Side-chain recognition between a minibinder and aminodeoxychorismate synthase component 2

The site considered here, on bacterial aminodeoxychorismate synthase component 2, poses a problem of mixed chemistry. Aromatic and aliphatic side chains lie among charged groups, hydroxyls and the exposed backbone of loops. A partner has to cover the nonpolar surface while compensating any polar group that it deprives of water.

The target sequence is: MLLIIDNYDSFTYNLVEYLRVLGEEIEVVRNDAPVSSVEPGRYRGIVLSPGPSGPENSGITLDVIEKASGTPLLGVCLGMQAMVYAFGGRVARAARVMHGKVDRVRHSGDALFRGVPEEFDAVRYHSLAAMENSLPDCLEVTARASDGEIMAVRHRTRRAWGVQFHPESYLTEHGLTILGNFIGGCI

The starting binder, a three-helix protein of 65 residues, is: MTEEQRTTQLYVTKHLRELRELIEANKDDPEQAEFYRKEFRYSNKIYKYSMAGDFEAFAKALKER

Structure prediction before any mutation:
Amino acid sequence: MLLIIDNYDSFTYNLVEYLRVLGEEIEVVRNDAPVSSVEPGRYRGIVLSPGPSGPENSGITLDVIEKASGTPLLGVCLGMQAMVYAFGGRVARAARVMHGKVDRVRHSGDALFRGVPEEFDAVRYHSLAAMENSLPDCLEVTARASDGEIMAVRHRTRRAWGVQFHPESYLTEHGLTILGNFIGGCI
Amino acid sequence: MTEEQRTTQLYVTKHLRELRELIEANKDDPEQAEFYRKEFRYSNKIYKYSMAGDFEAFAKALKER
Repeated sequence: MLLIIDNYDSFTYNLVEYLRVLGEEIEVVRNDAPVSSVEPGRYRGIVLSPGPSGPENSGITLDVIEKASGTPLLGVCLGMQAMVYAFGGRVARAARVMHGKVDRVRHSGDALFRGVPEEFDAVRYHSLAAMENSLPDCLEVTARASDGEIMAVRHRTRRAWGVQFHPESYLTEHGLTILGNFIGGCI
Repeated sequence: MTEEQRTTQLYVTKHLRELRELIEANKDDPEQAEFYRKEFRYSNKIYKYSMAGDFEAFAKALKER
């Protein structure tokens, strides 16, 4: 069973459906639920959904990241930004605000991208981005968009990954493969 | 209809409405409007499968992309 923290995003149920296609049972908890109701040890992994606003206004998302130190994490869009913020990085206005656009992404061969071509098209929906000059030492950049923006990170020692693009959009190439690679990392 | 199916249906309906508004708001930008039309078409497939309770047909269509 996977837990999804829903940050009130319209894409959350695309994400739910993709993970169900991969054979997972899904529990959804909204970010305004009590953090005491979240027991990370019950789940194979936790997915932090996209959402509006910045990571500092993501409800229990930051608390869940801290509470789940031994549980595999995947942060999507706002969820990645929340991971960056929680580990001491800065998240600020992106150089280009993305209102829904397909962009070319290049990855560095991280396990999250196993079986994914080095370059692929992905959907970007974000006004905020992780600031590279403040990225914590515990995070490694694993993908970038054509404009150089950070599109994926991983934690160097925890099973924690973040993607800025939307793998749950049908216009993102290999989104199901990327989510399957995360699930494989929850073993 | 299960509570899970009902919740999915509500979210997809809201998402489809937002996409229709974005298509209209971008009527003077053909490339951007076409992006939102594509997202609408695919999200509408989720709605169709949710109403029919046929996740296996959805899974097959998704894997064949």

All structures and binding effects here are computed predictions, and experiments might show otherwise.

At the outset, the binder's first helix lies against target Ser10, Phe11 and Tyr13. Its second helix reaches the target strand around Gly100 and the loop from Ser169 to Leu171, while its third covers target Tyr18, Val21 and Leu176. Each variant is made from, and compared with, the best design so far, called the incumbent.

(1) Glu4Arg + Tyr42His, compared with the starting design, is predicted to enhance affinity for the target. In the first helix, Glu4 has no lasting partner, whereas Arg4 forms a salt bridge with target Glu17, albeit near the like charge of Arg20. In the second helix, Tyr42 rests on target Tyr170 and Leu171; the smaller His42 keeps Tyr170, leaves Leu171, and both touches and hydrogen-bonds to target Tyr18. Either new polar interaction could account for the gain, and both substitutions are carried forward.

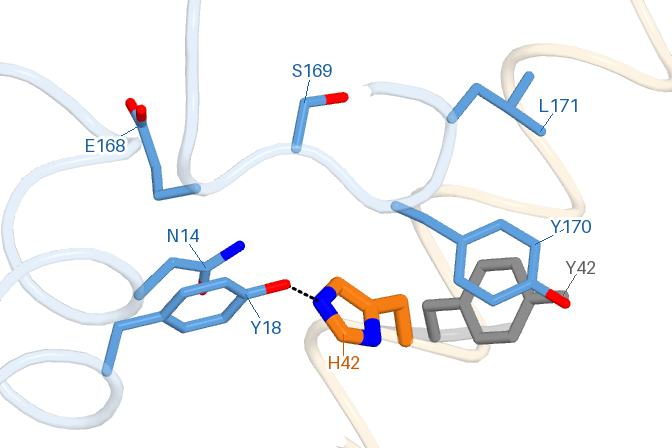
Tyr42His is shown near target Tyr18, Tyr170 and Leu171, with the old side chain gray, the new one orange and target residues blue. Here and below, any dashes link polar atoms that lie close in one sampled model; a bond that most other predictions lack is treated as absent in the text.

(2) When Thr8Trp + Glu39Asn is modeled, the complex is greatly destabilized. Thr8, in the first helix, lies against target Tyr13. Glu39, in the second, contacts target Phe11 and hydrogen-bonds to Ser169 and the backbone of Tyr170. The variant cannot be placed reliably, so its contacts are unknown. Tryptophan may be too bulky, or the shorter, neutral asparagine may fail to hold the loop.

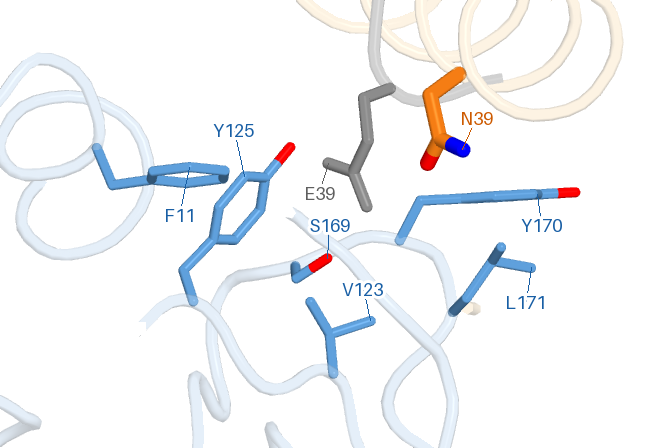
Glu39Asn is superimposed on the incumbent's pose beside target Phe11, Ser169 and Tyr170.

(3) Predicted affinity after Glu39Val + Tyr47Phe stands far below that of the incumbent. Again no dependable arrangement emerges. Tyr47, also in the second helix, only grazes target Tyr13, whereas valine at position 39 has no side-chain group that could replace the glutamate's hydrogen bonds. Loss of the carboxylate is the likelier cause, although the pair does not isolate it.

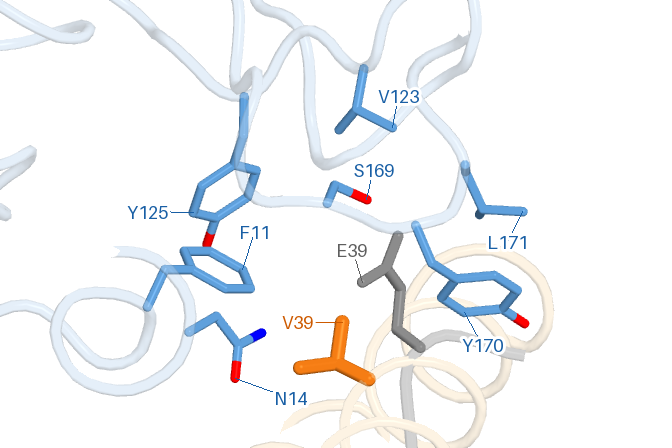
Glu39Val is shown with target Phe11, Asn14, Ser169 and Tyr170.

(4) Ile46Leu + Ser50Ala is expected to render the binder less potent than the incumbent. Both positions lie in the second helix. Ile46 fits against target Tyr13, Asn14 and Glu17, but leucine, which branches one carbon farther out, meets Tyr170 instead. Alanine gives up the hydrogen bond from Ser50 to target Tyr13. Bonds from binder Tyr11 to target Arg30 and from binder His15 to target Ser10 also disappear, suggesting that the disturbance reaches the first helix.

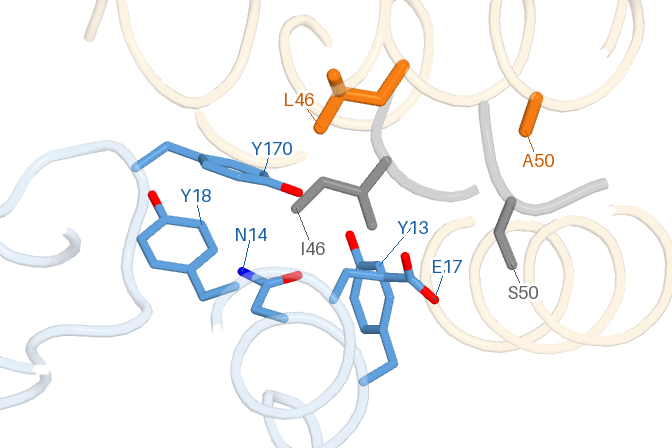
Ile46Leu + Ser50Ala is shown with target Tyr13, Asn14, Glu17 and Tyr170.

(5) Leu62Ser, compared with the incumbent, is predicted to reduce affinity. From the third helix, Leu62 spans a nonpolar patch formed by target Tyr18, Val21 and Leu176, of which serine reaches only Tyr18. A small hydroxyl side chain probably leaves this patch poorly covered, and new contacts elsewhere, including that of binder Phe58 with target Tyr18, do not make up the difference.

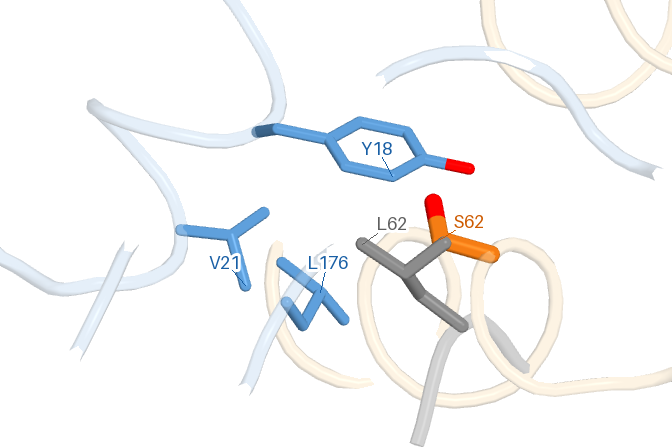
Leu62Ser is shown against target Tyr18, Val21 and Leu176.

(6) When Ser43Gln + Arg65Gly is modeled, the complex is destabilized. In the second helix, glutamine retains the hydrogen bond that Ser43 makes to target Asn14. At the binder's terminus, Arg65 lies along target Tyr170 and bonds to its backbone, while glycine makes no persistent contact. Loss of this terminal attachment is the more visible explanation, but a cost from the longer glutamine cannot be excluded.

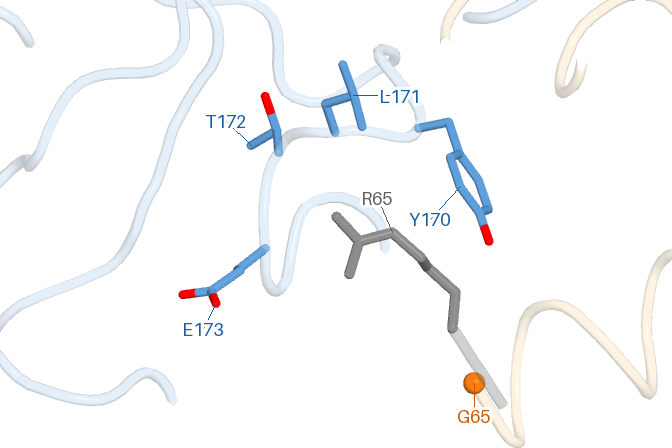
Arg65Gly is shown beside target Tyr170, Leu171, Thr172 and Glu173.

(7) Computed affinity after Val12Leu + Glu39Asn stands far below that of the incumbent. Val12, in the first helix, touches target Tyr13, and Glu39 holds the loop at target Ser169 and Tyr170. The variant's placement is too uncertain to assign contacts to either replacement. Glu39Asn now accompanies a large loss with two different companions, which points toward position 39.

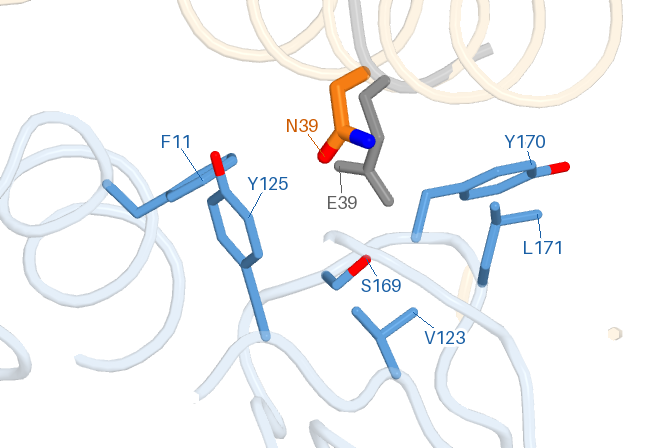
Glu39Asn is shown with target Phe11, Tyr125, Ser169 and Tyr170.

(8) Ser50Phe + Phe58Leu is expected to leave the binder less potent than the incumbent. Phenylalanine cannot keep the hydrogen bond from Ser50 to target Tyr13, and in the third helix Leu58 loses the close fit of Phe58 against target Glu17 and Val21. Both new side chains merely brush Tyr13 and Glu17. Binder Glu39 also loses its bond to the target Tyr170 backbone, so part of the cost may be indirect.

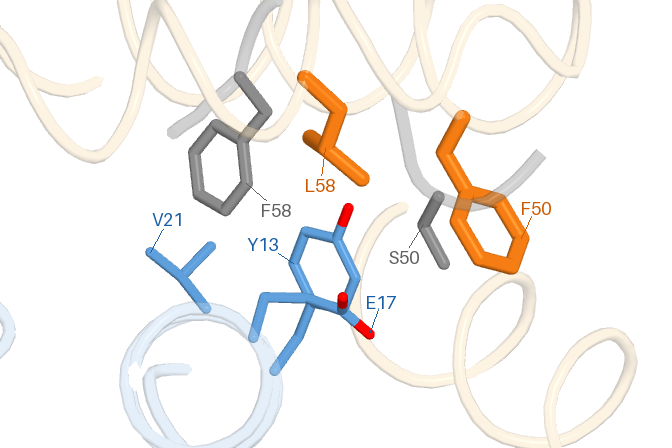
Ser50Phe + Phe58Leu is shown with target Tyr13, Glu17 and Val21.

(9) Val12Tyr, compared with the incumbent, is predicted to enhance affinity. Valine offers only nonpolar contact with target Tyr13. Tyrosine lies against both Tyr13 and Asn14, and hydrogen-bonds to their backbone and to the Asn14 side chain. A ring tipped with a hydroxyl appears well suited to this partly polar stretch of helix. The gain comes despite loss of the salt bridge between binder Arg4 and target Glu17, and Tyr12 is carried forward.

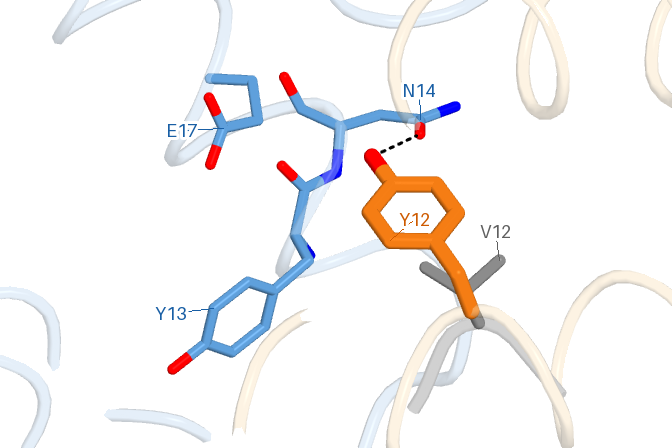
Val12Tyr is shown beside target Tyr13, Asn14 and Glu17.

(10) When Leu62Ile is modeled, the stability of the complex is essentially unaffected. In the current incumbent, Leu62 contacts target Tyr18 and Leu176, and isoleucine does the same. Taken with the serine variant, this suggests that the patch needs nonpolar bulk but tolerates either branching pattern. The incumbent keeps leucine.

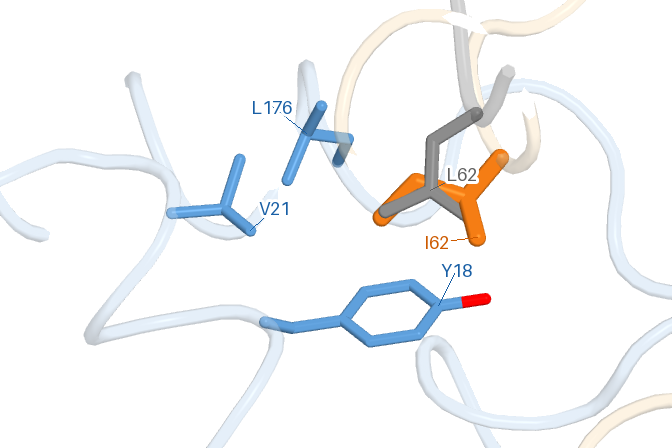
Leu62Ile is shown against target Tyr18, Val21 and Leu176.

(11) Predicted affinity after Phe58Leu stands above that of the incumbent. Phenylalanine contacts target Glu17, Tyr18 and Val21, whereas leucine contacts only Val21. Elsewhere, binder Thr8 gains target Tyr13 and binder Ala59 gains Val21, while binder Ile46 and Ser50 lose some contact. These exchanges do not clearly explain the gain, though a smaller side chain may let the helices settle differently. Leu58 is retained. The result casts suspicion on Ser50Phe in variant 8, with the reservation that Tyr12 is absent there.

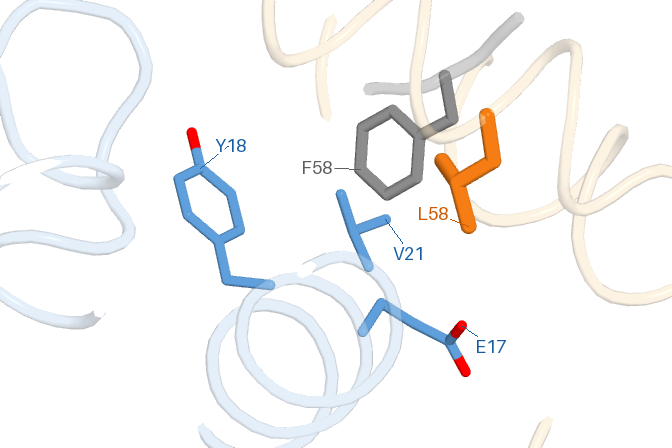
Phe58Leu is shown with target Glu17, Tyr18 and Val21.

(12) Arg4Val + Arg65Glu is expected to render the binder far less potent than the incumbent. Arg4 rests against target Arg20 despite their like charges, and Arg65 lies on target Tyr170 while bonding to its backbone and to Tyr18. No trustworthy geometry is obtained for the variant. Glutamate cannot donate hydrogen bonds as arginine does, and the pair makes the binder considerably more negative; either effect may contribute.

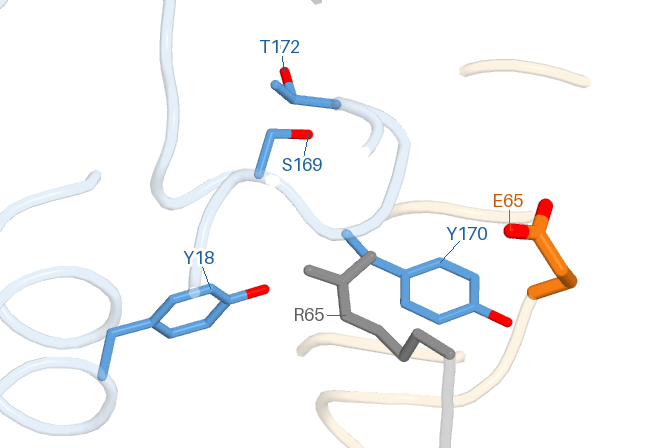
Arg65Glu is shown near target Tyr18, Ser169, Tyr170 and Thr172.

(13) Thr7Glu, compared with the incumbent, is predicted to preserve affinity. This first-helix position exchanges simple contact with target Tyr13 for a hydrogen bond to it, and binder Ile46 regains target Asn14. The new bond may do no more than repay the cost of drawing a carboxylate partly out of water. The substitution is not kept.

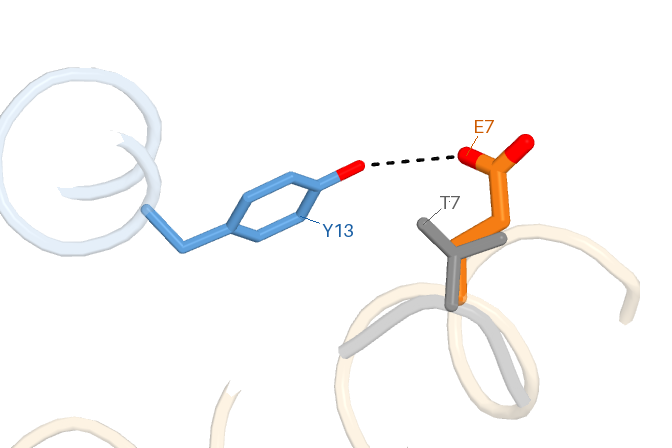
Thr7Glu is shown beside target Tyr13.

(14) When Phe55Met + Leu62Ile is modeled, the complex is stabilized. In the third helix, Phe55 scarcely reaches target Glu17, whereas the flexible methionine lies against target Arg20. Ile62 keeps the leucine's present contacts with target Tyr18 and Val21 and adds Leu176. Since Leu62Ile alone is neutral in variant 10, methionine is the likelier contributor, although isoleucine may behave differently beside Leu58. Both substitutions are carried forward.

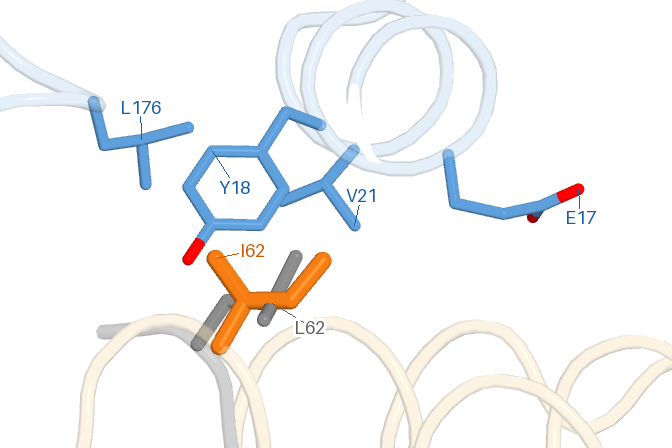
Leu62Ile is shown with target Glu17, Tyr18, Val21 and Leu176.

(15) Computed affinity after Tyr12Lys + Glu39Asn stands far below that of the incumbent. Lysine loses the tyrosine's hydrogen bonds to target Tyr13 and Asn14, keeping only a glancing contact with Asn14. Asn39 still touches target Tyr170, but leaves Phe11 and no longer bonds to Ser169 or the Tyr170 backbone. Both polar attachments fail together, so their shares of the loss cannot be separated.

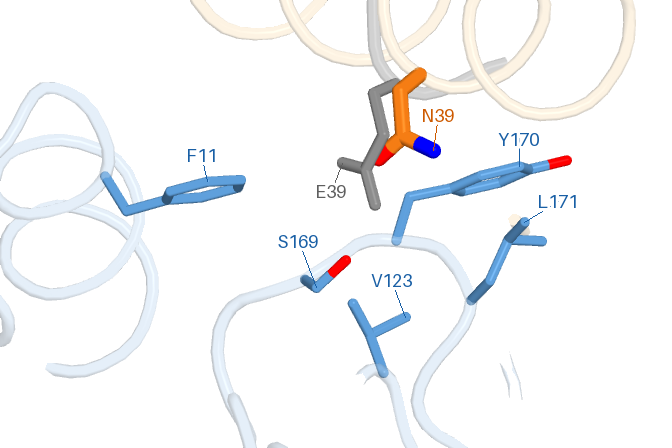
Glu39Asn is shown with target Phe11, Ser169, Tyr170 and Leu171.

(16) Gln32Arg + Met55Glu is expected to make the binder less potent than the incumbent. In the second helix, Gln32 hydrogen-bonds to target Lys101 and the Gly100 backbone, whereas arginine simply leans on His99. Glu55 replaces the methionine's contact with a salt bridge to target Arg20, and binder Arg4 recovers its bridge to target Glu17. Surface ion pairs often yield little in water, and these apparently do not offset what is lost.

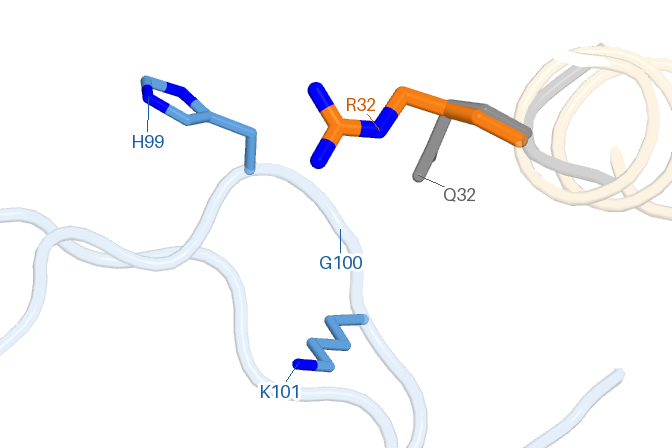
Gln32Arg is shown beside target His99, Gly100 and Lys101.

(17) Glu39Pro, compared with the incumbent, is predicted to reduce affinity greatly. The glutamate's interactions with target Phe11, Ser169 and Tyr170 dwindle to a marginal contact with Tyr170, and binder Gln32 and Phe35 lose contacts with the target's strands. This variant isolates position 39, but proline can also distort a helix, so the loss need not reflect the missing carboxylate alone.

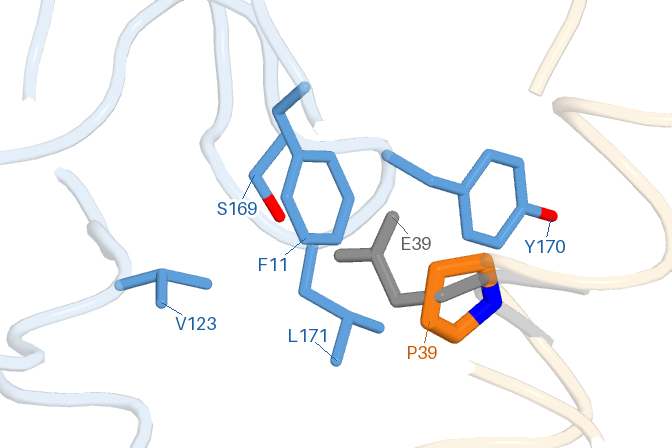
Glu39Pro is shown with target Phe11, Val123, Ser169 and Tyr170.

The best design overall is variant 14, which carries Glu4Arg + Val12Tyr + Tyr42His + Phe55Met + Phe58Leu + Leu62Ile. It is predicted to bind far better than the starting design, and its interface is modeled with confidence.

Its sequence is: MTERQRTTQLYYTKHLRELRELIEANKDDPEQAEFYRKEFRHSNKIYKYSMAGDMEALAKAIKER

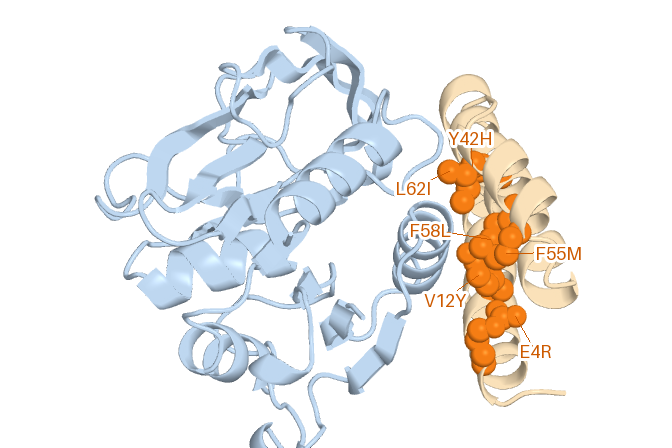
The whole final complex is shown with the target pale blue, the binder pale orange and the side chains that differ from the start as orange spheres.

The predictions favor a binder that holds this target's backbone and neutral polar groups with well-placed hydrogen bonds. Foremost is glutamate at binder position 39, facing target Ser169 and Tyr170: every variant with asparagine, valine or proline there fares far worse, although only proline is tested alone. Position 12 favors tyrosine, which both covers and bonds to target Tyr13 and Asn14. Paired substitutions give more tentative support to binder Gln32, Ile46, Ser50 and Arg65, and to Arg4 together with His42. Binder Tyr11, His15 and Phe35 also line the interface, but are never varied.

Along the third helix, the predictions favor medium-sized nonpolar side chains: leucine at 58 against target Val21, leucine or isoleucine at 62 over target Tyr18, Val21 and Leu176, and probably methionine at 55 against target Arg20. Position 7 accepts threonine or glutamate. The changes they disfavor are replacing Glu39, placing a small polar residue at 62 and, less certainly, removing the terminal arginine or giving up backbone hydrogen bonds and nonpolar contact in exchange for surface salt bridges.